Engineer: A tryptophan stands out on a helix of our target, kynureninase from Gammaproteobacteria, and a nanobody is modelled around it.

The target sequence is: MEVGVELQASADMTKVRDKSRRLGELFIQLVETHCEGMGFALASPRDAERRGSQVSFTHEHAYPIMQALIARNIIGDFRAPDILRFGFAPLYVRHVDIWDTVQALADIMTTGEWDKPQYKQRSAVT

The starting nanobody is: DVQLVESGGGLVQPGGSLRLSCAASESNFSKYVFAWYRQGPGEQRELVAVILRNGMEVYADSVKGRFTISRDNAKNMVYLLMSNLRPEDTAVYYCNRAFAGPWGQGTQVTVSS

What surrounds that tryptophan?

Analyst: The target's Trp99 meets the binder's Ala35 in CDR1, framework Tyr37 and Leu47, Val50 in CDR2, and Ala98 and Phe99 in CDR3. CDR2 also lies along the target helix bearing Arg22, Glu25, Leu26 and Gln29. Numbering is sequential along each chain, not by an antibody scheme. Every structure and effect here comes from computation, with no laboratory measurement behind it.

Engineer: What does Phe34Trp + Arg53Lys + Val58Phe do to the binder?

Analyst: The modelled interaction gets much stronger, and this candidate becomes the template, the design that further mutations build on. In CDR2, Phe58 keeps valine's contacts with the target's Leu26 and His95 and also reaches Arg22. Lys53 holds on to target Gln29 but gives up arginine's salt bridge to Glu32 and its closeness to the like-charged Arg46. CDR1 position 34 makes no lasting contact either way, though nearby Lys31 now pairs with target Glu36. Fuller packing may help, but the credit is shared.

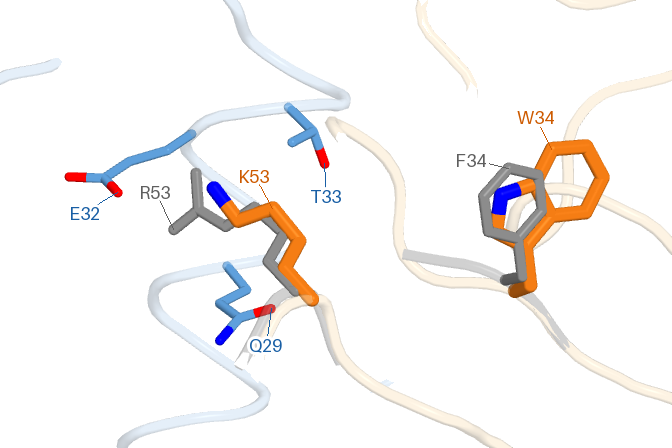
Arg53Lys and Phe34Trp with target Gln29, Glu32 and Thr33; old side chains are gray, new ones orange and target residues blue. Throughout, dashed lines are the polar contacts of just the one model drawn; the discussion ignores those that don't recur across predictions.

Engineer: And Tyr59Gln + Phe99Thr?

Analyst: Predicted affinity falls. CDR2 position 59 only grazes target His95 with either residue. The binder's Phe99 rests against the target's His34, Trp99, Val102 and Gln103, and threonine no longer reaches Val102. Losing that nonpolar coverage is the likelier cause.

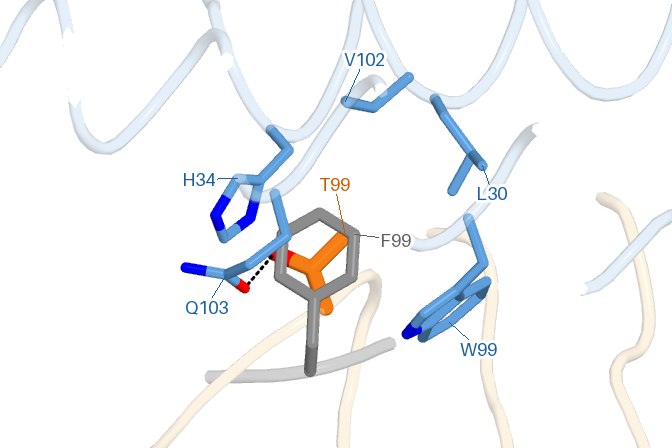
Phe99Thr beside target Leu30, His34, Trp99, Val102 and Gln103.

Engineer: How about Lys53Ile + Met56Gln + Tyr59Trp, all in CDR2?

Analyst: The calculation strongly disfavors it. No reliable binding arrangement emerges, so the new contacts are unknown. In the template, Lys53 meets target Gln29 and Met56 lies against Arg22 and Glu25. Either could be missed, as could the tyrosine.

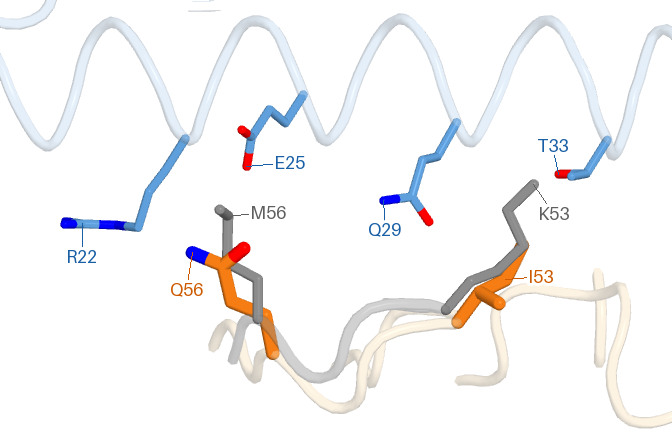
Met56Gln and Lys53Ile with target Arg22, Glu25, Gln29 and Thr33.

Engineer: What about Ala35Gln alone?

Analyst: It is predicted to impair binding severely. Glutamine still touches the target's Trp99, as alanine does, but the binder's Val33 loses contact with that ring. I infer that a long polar side chain crowds the space the tryptophan occupies.

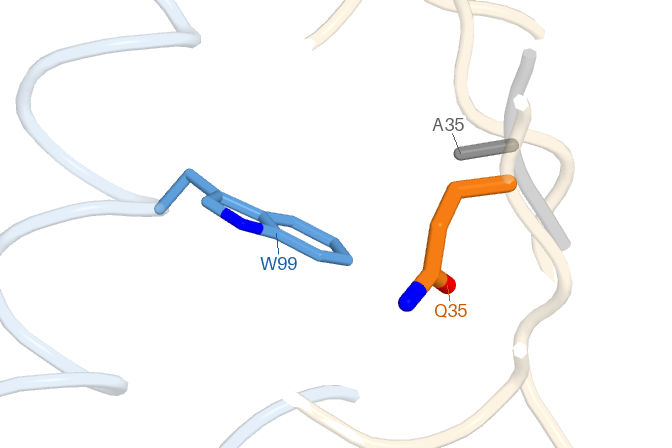
Ala35Gln next to target Trp99.

Engineer: And Leu52Tyr?

Analyst: The modelled interaction gets far weaker. This CDR2 leucine sits against the target's Glu25, Leu26 and Gln29. Tyrosine leaves Glu25, reaches Leu30 and hydrogen-bonds to His95. Meanwhile, the binder's Tyr37 loses both its packing and its hydrogen bond with target Trp99. The larger ring seems to buy new contacts by disturbing the central ones.

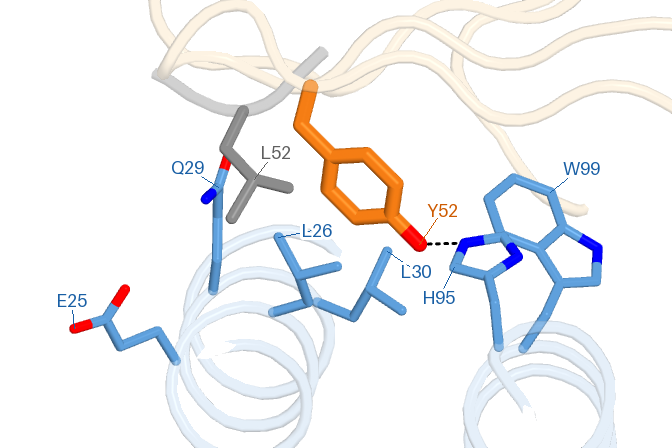
Leu52Tyr among target Glu25, Leu26, Gln29, Leu30, His95 and Trp99.

Engineer: Where does Lys31His + Leu52Glu + Phe99Ser land?

Analyst: Far below the template in predicted affinity, with no dependable placement. Histidine is a poor replacement in the salt bridge to target Glu36, glutamate would put negative charge near target Glu25, and serine removes CDR3's aromatic ring. Any of these could contribute.

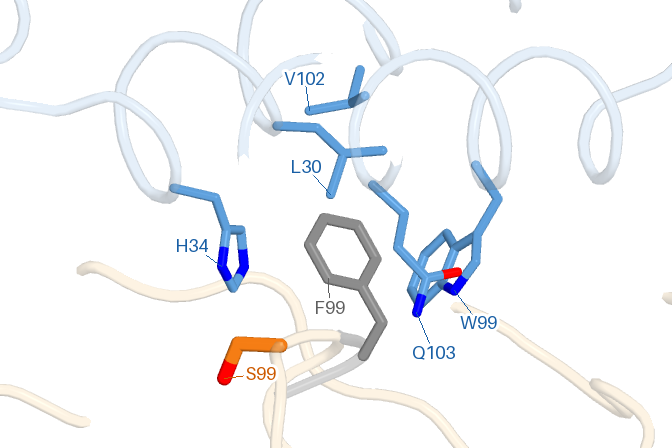
Phe99Ser laid onto the earlier design's pose, with target Leu30, His34, Trp99, Val102 and Gln103.

Engineer: What happens with Met56Phe + Glu57Asn + Ala98His?

Analyst: Predicted affinity drops sharply. In CDR2, Phe56 still meets the target's Arg22 and Glu25, and Asn57 keeps the backbone hydrogen bond to Arg22. But where Ala98 nestles against target His34 and Trp99, histidine only skims His34. The binder's Val33 contact and Tyr37 hydrogen bond with Trp99 also go, despite a new backbone bond from its Arg97 to His34. Crowding near the tryptophan is plausible, though not isolated.

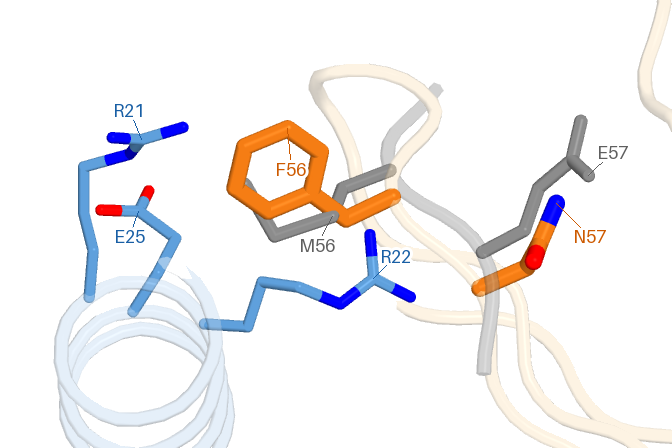
Met56Phe and Glu57Asn with target Arg21, Arg22 and Glu25.

Engineer: And Met56Lys by itself?

Analyst: This is heavily disfavored, and the calculation finds no convincing complex. Methionine offers an uncharged surface to the target's Arg22 and Glu25. Lysine might pair with the glutamate, but it would also bring positive charge to the arginine, which may be the problem.

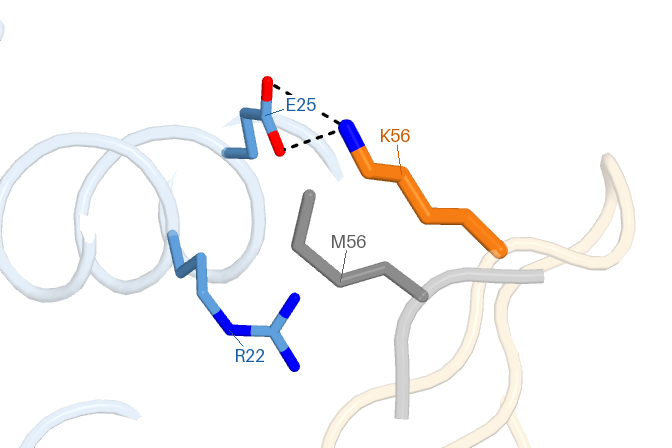
Met56Lys beside target Arg22 and Glu25.

Engineer: How does Tyr32Val + Phe58Met fare?

Analyst: The modelled interaction weakens greatly. Valine loses the CDR1 tyrosine's contact with target Thr33, and neighboring Lys31 loses its salt bridge to Glu36. Met58 touches the same target residues as phenylalanine: Arg22, Leu26 and His95. The visible damage is in CDR1, although a flexible chain may also fit less well than a flat ring.

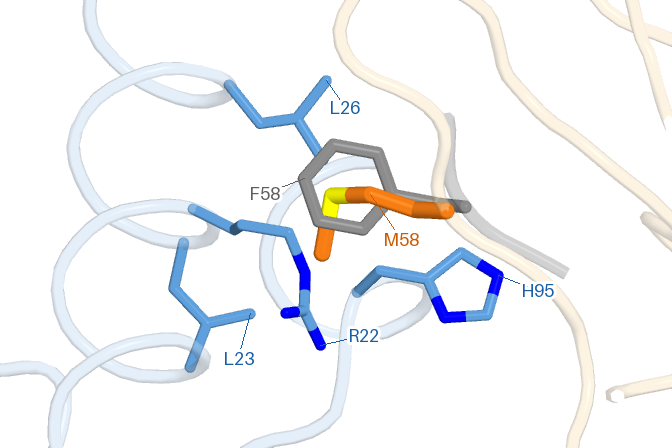
Phe58Met with target Arg22, Leu23, Leu26 and His95.

Engineer: What of Lys31Arg + Lys53Arg + Ala98Pro?

Analyst: Predicted affinity is essentially unchanged, so the template stays. Arg31 preserves the pairing with target Glu36. Arg53 regains its salt bridge to Glu32, along with the proximity to Arg46. Pro98 meets target Leu30 and Trp99 and makes a backbone hydrogen bond to His34, while the binder's Val33 slips off Trp99. Gains and losses may cancel.

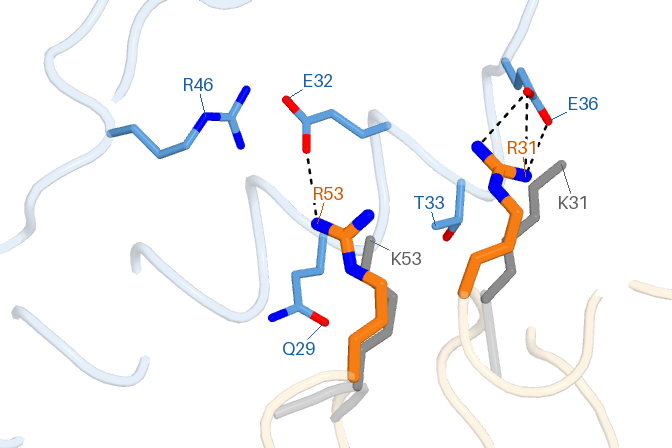
Lys53Arg and Lys31Arg with target Gln29, Glu32, Thr33, Glu36 and Arg46.

Engineer: And Lys53Arg + Phe58Ser + Phe99Ser?

Analyst: That combination is predicted to impair binding badly, leaving no trustworthy pose. Arg53 is tolerated in other designs, so suspicion falls on the serines. They remove the rings covering target Leu26 and His95 on one side, and Trp99 and Val102 on the other.

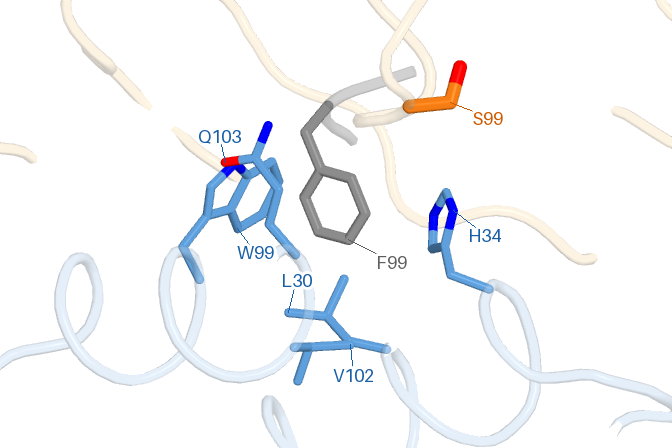
Phe99Ser superposed on the earlier design's pose, near target Leu30, His34, Trp99, Val102 and Gln103.

Engineer: What does Leu52Arg + Tyr59Leu + Ala98Tyr give?

Analyst: A steep fall in predicted affinity, and the nanobody cannot be placed with confidence. Arginine would bring charge against target Leu26, and tyrosine would add bulk beside target Trp99. Both look more disruptive than changing Tyr59, at the interface's edge.

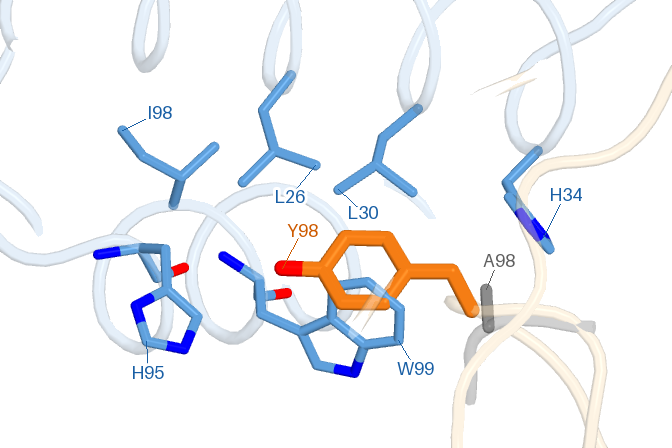
Ala98Tyr laid onto the earlier design's pose, with target Leu26, Leu30, His34, His95, Ile98 and Trp99.

Engineer: How about Val33Ser + Lys53Tyr?

Analyst: The calculation disfavors it by a wide margin, and the nanobody shifts. Unlike valine, CDR1's Ser33 misses target Leu30, though it still touches Trp99 and hydrogen-bonds to His34. Tyr53 lies against target Gln29 and Thr33 without the backbone bond to Gln29. The binder's Phe58 gains contacts, but its Lys31 loses Glu36 and its Tyr37 stops packing against Trp99. The new arrangement apparently fits less well.

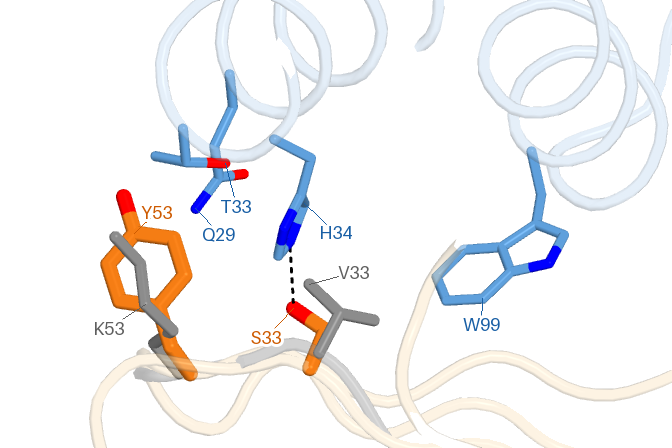
Val33Ser and Lys53Tyr, with the old binder laid onto the new pose, near target Gln29, Thr33, His34 and Trp99.

Engineer: And Tyr32Phe + Val33Ile?

Analyst: The modelled interaction holds about level, and the template is retained. Phe32 still meets target Thr33, suggesting the hydroxyl is dispensable. Ile33 keeps target Leu30 and trades Trp99 for Gln29. Both mutations preserve the ring or branched hydrocarbon of the original.

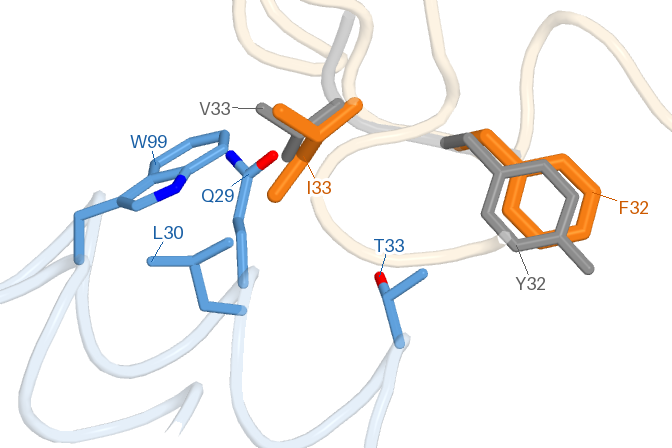
Val33Ile and Tyr32Phe with target Gln29, Leu30, Thr33 and Trp99.

Engineer: What comes of Met56Leu + Phe99Lys?

Analyst: Predicted affinity declines. Leu56 keeps methionine's contacts, but Lys99 replaces all of phenylalanine's packing with a backbone hydrogen bond to target His34. The binder's Val33 loses target Leu30 and Trp99, and its Tyr37 loses the hydrogen bond to Trp99. A new backbone bond from Tyr59 to target His95 doesn't appear to compensate.

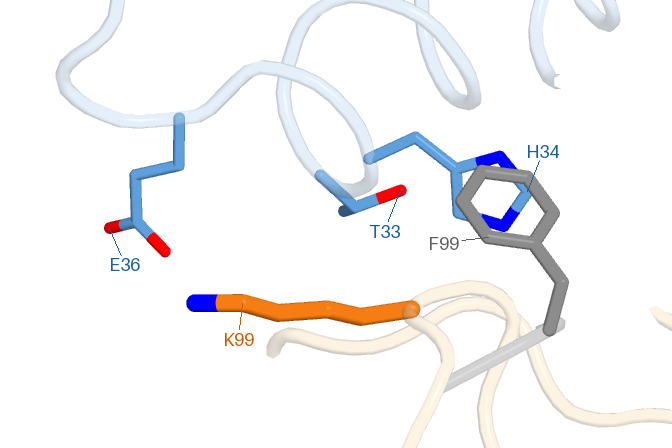
Phe99Lys, with the old binder laid onto the new pose, beside target Thr33, His34 and Glu36.

Engineer: And Val33Leu + Lys53Ala + Phe58Tyr?

Analyst: The modelled interaction gets much weaker, with no credible pose to inspect. Leucine changes the shape facing target Leu30 and Trp99, alanine removes most of the side chain by Gln29, and tyrosine adds a hydroxyl near Leu26. Their separate effects cannot be told apart.

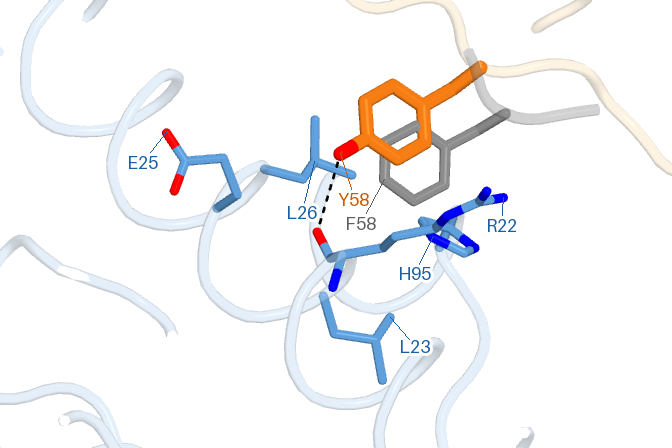
Phe58Tyr with target Arg22, Leu23, Glu25, Leu26 and His95.

Engineer: What about Ala35Ser + Ala98Gly?

Analyst: It is predicted to improve binding and becomes the new template. Ser35 stays against target Trp99, while Gly98 only brushes His34 and Trp99. The binder's Phe99 now reaches target Leu30, its Val33 forms a backbone hydrogen bond to Thr33, and its Lys53 pairs with Glu32. Removing a methyl group may let the loops settle closer, though serine could contribute too.

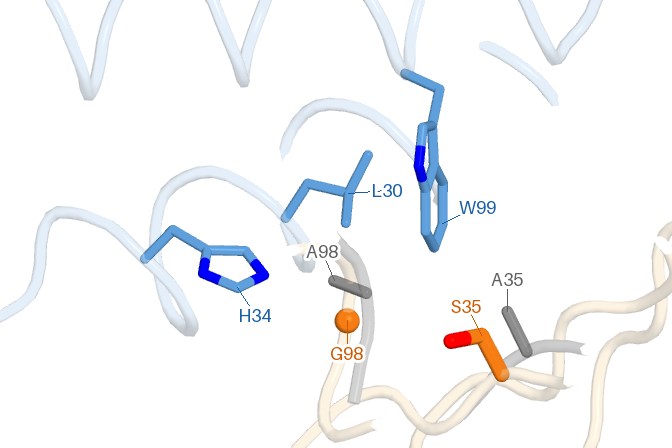
Ala98Gly and Ala35Ser with target Leu30, His34 and Trp99.

Engineer: And Ala100Gly on that template?

Analyst: Predicted affinity rises, and the mutation is kept. This CDR3 alanine scarcely touches target His34, and glycine makes no steady contact. The newly gained Val33 hydrogen bond and Lys53 salt bridge both disappear, so these contacts don't explain the gain. Extra backbone freedom is one possibility.

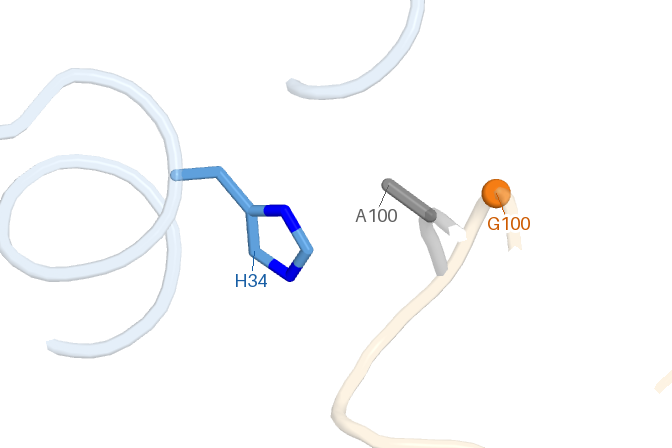
Ala100Gly near target His34.

Engineer: Which design comes out best overall?

Analyst: That one, carrying Phe34Trp + Ala35Ser + Arg53Lys + Val58Phe + Ala98Gly + Ala100Gly. Its predicted binding is far stronger than the start's, and its interface is modelled with confidence.

Its sequence is: DVQLVESGGGLVQPGGSLRLSCAASESNFSKYVWSWYRQGPGEQRELVAVILKNGMEFYADSVKGRFTISRDNAKNMVYLLMSNLRPEDTAVYYCNRGFGGPWGQGTQVTVSS

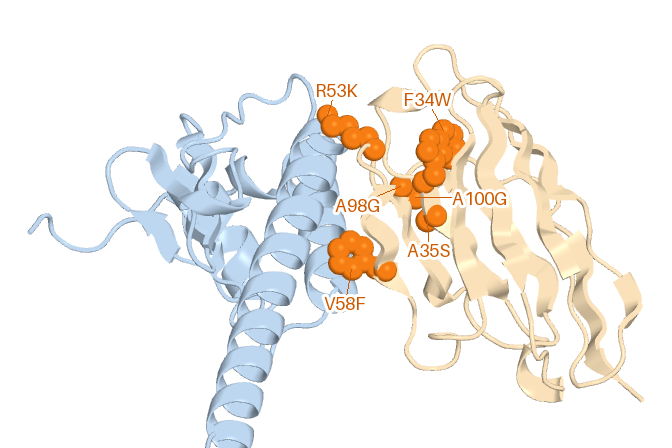
The whole final complex, with the target pale blue, the binder pale orange and side chains that differ from the start as orange spheres.

Engineer: So what does this target want from a binder?

Analyst: The predictions favor a snug enclosure for the target's Trp99. On the binder, that means a branched nonpolar residue at 33, a small one at 35, Tyr37 with its hydrogen bond, Leu47 and Val50. They also favor Phe99, spanning target Leu30, His34, Trp99, Val102, Gln103 and Ala106, with glycines on either side.

Around target Leu26 and Arg22, they favor the binder's Leu52, an uncharged Met56 and Phe58, with the backbone at 57 bonding to Arg22. At the rim, lysine or arginine suits binder position 31, facing Glu36, and position 53, facing Gln29, while a ring at 32 covers target Thr33.

The clearest things to avoid are glutamine at 35, tyrosine at 52 and lysine at 56, each disfavored alone. Combined mutations also argue against bulky rings at 98 and against losing the phenylalanines at 58 and 99. In these models, an extra hydrogen bond or salt bridge seems worth less than an undisturbed fit around the tryptophan.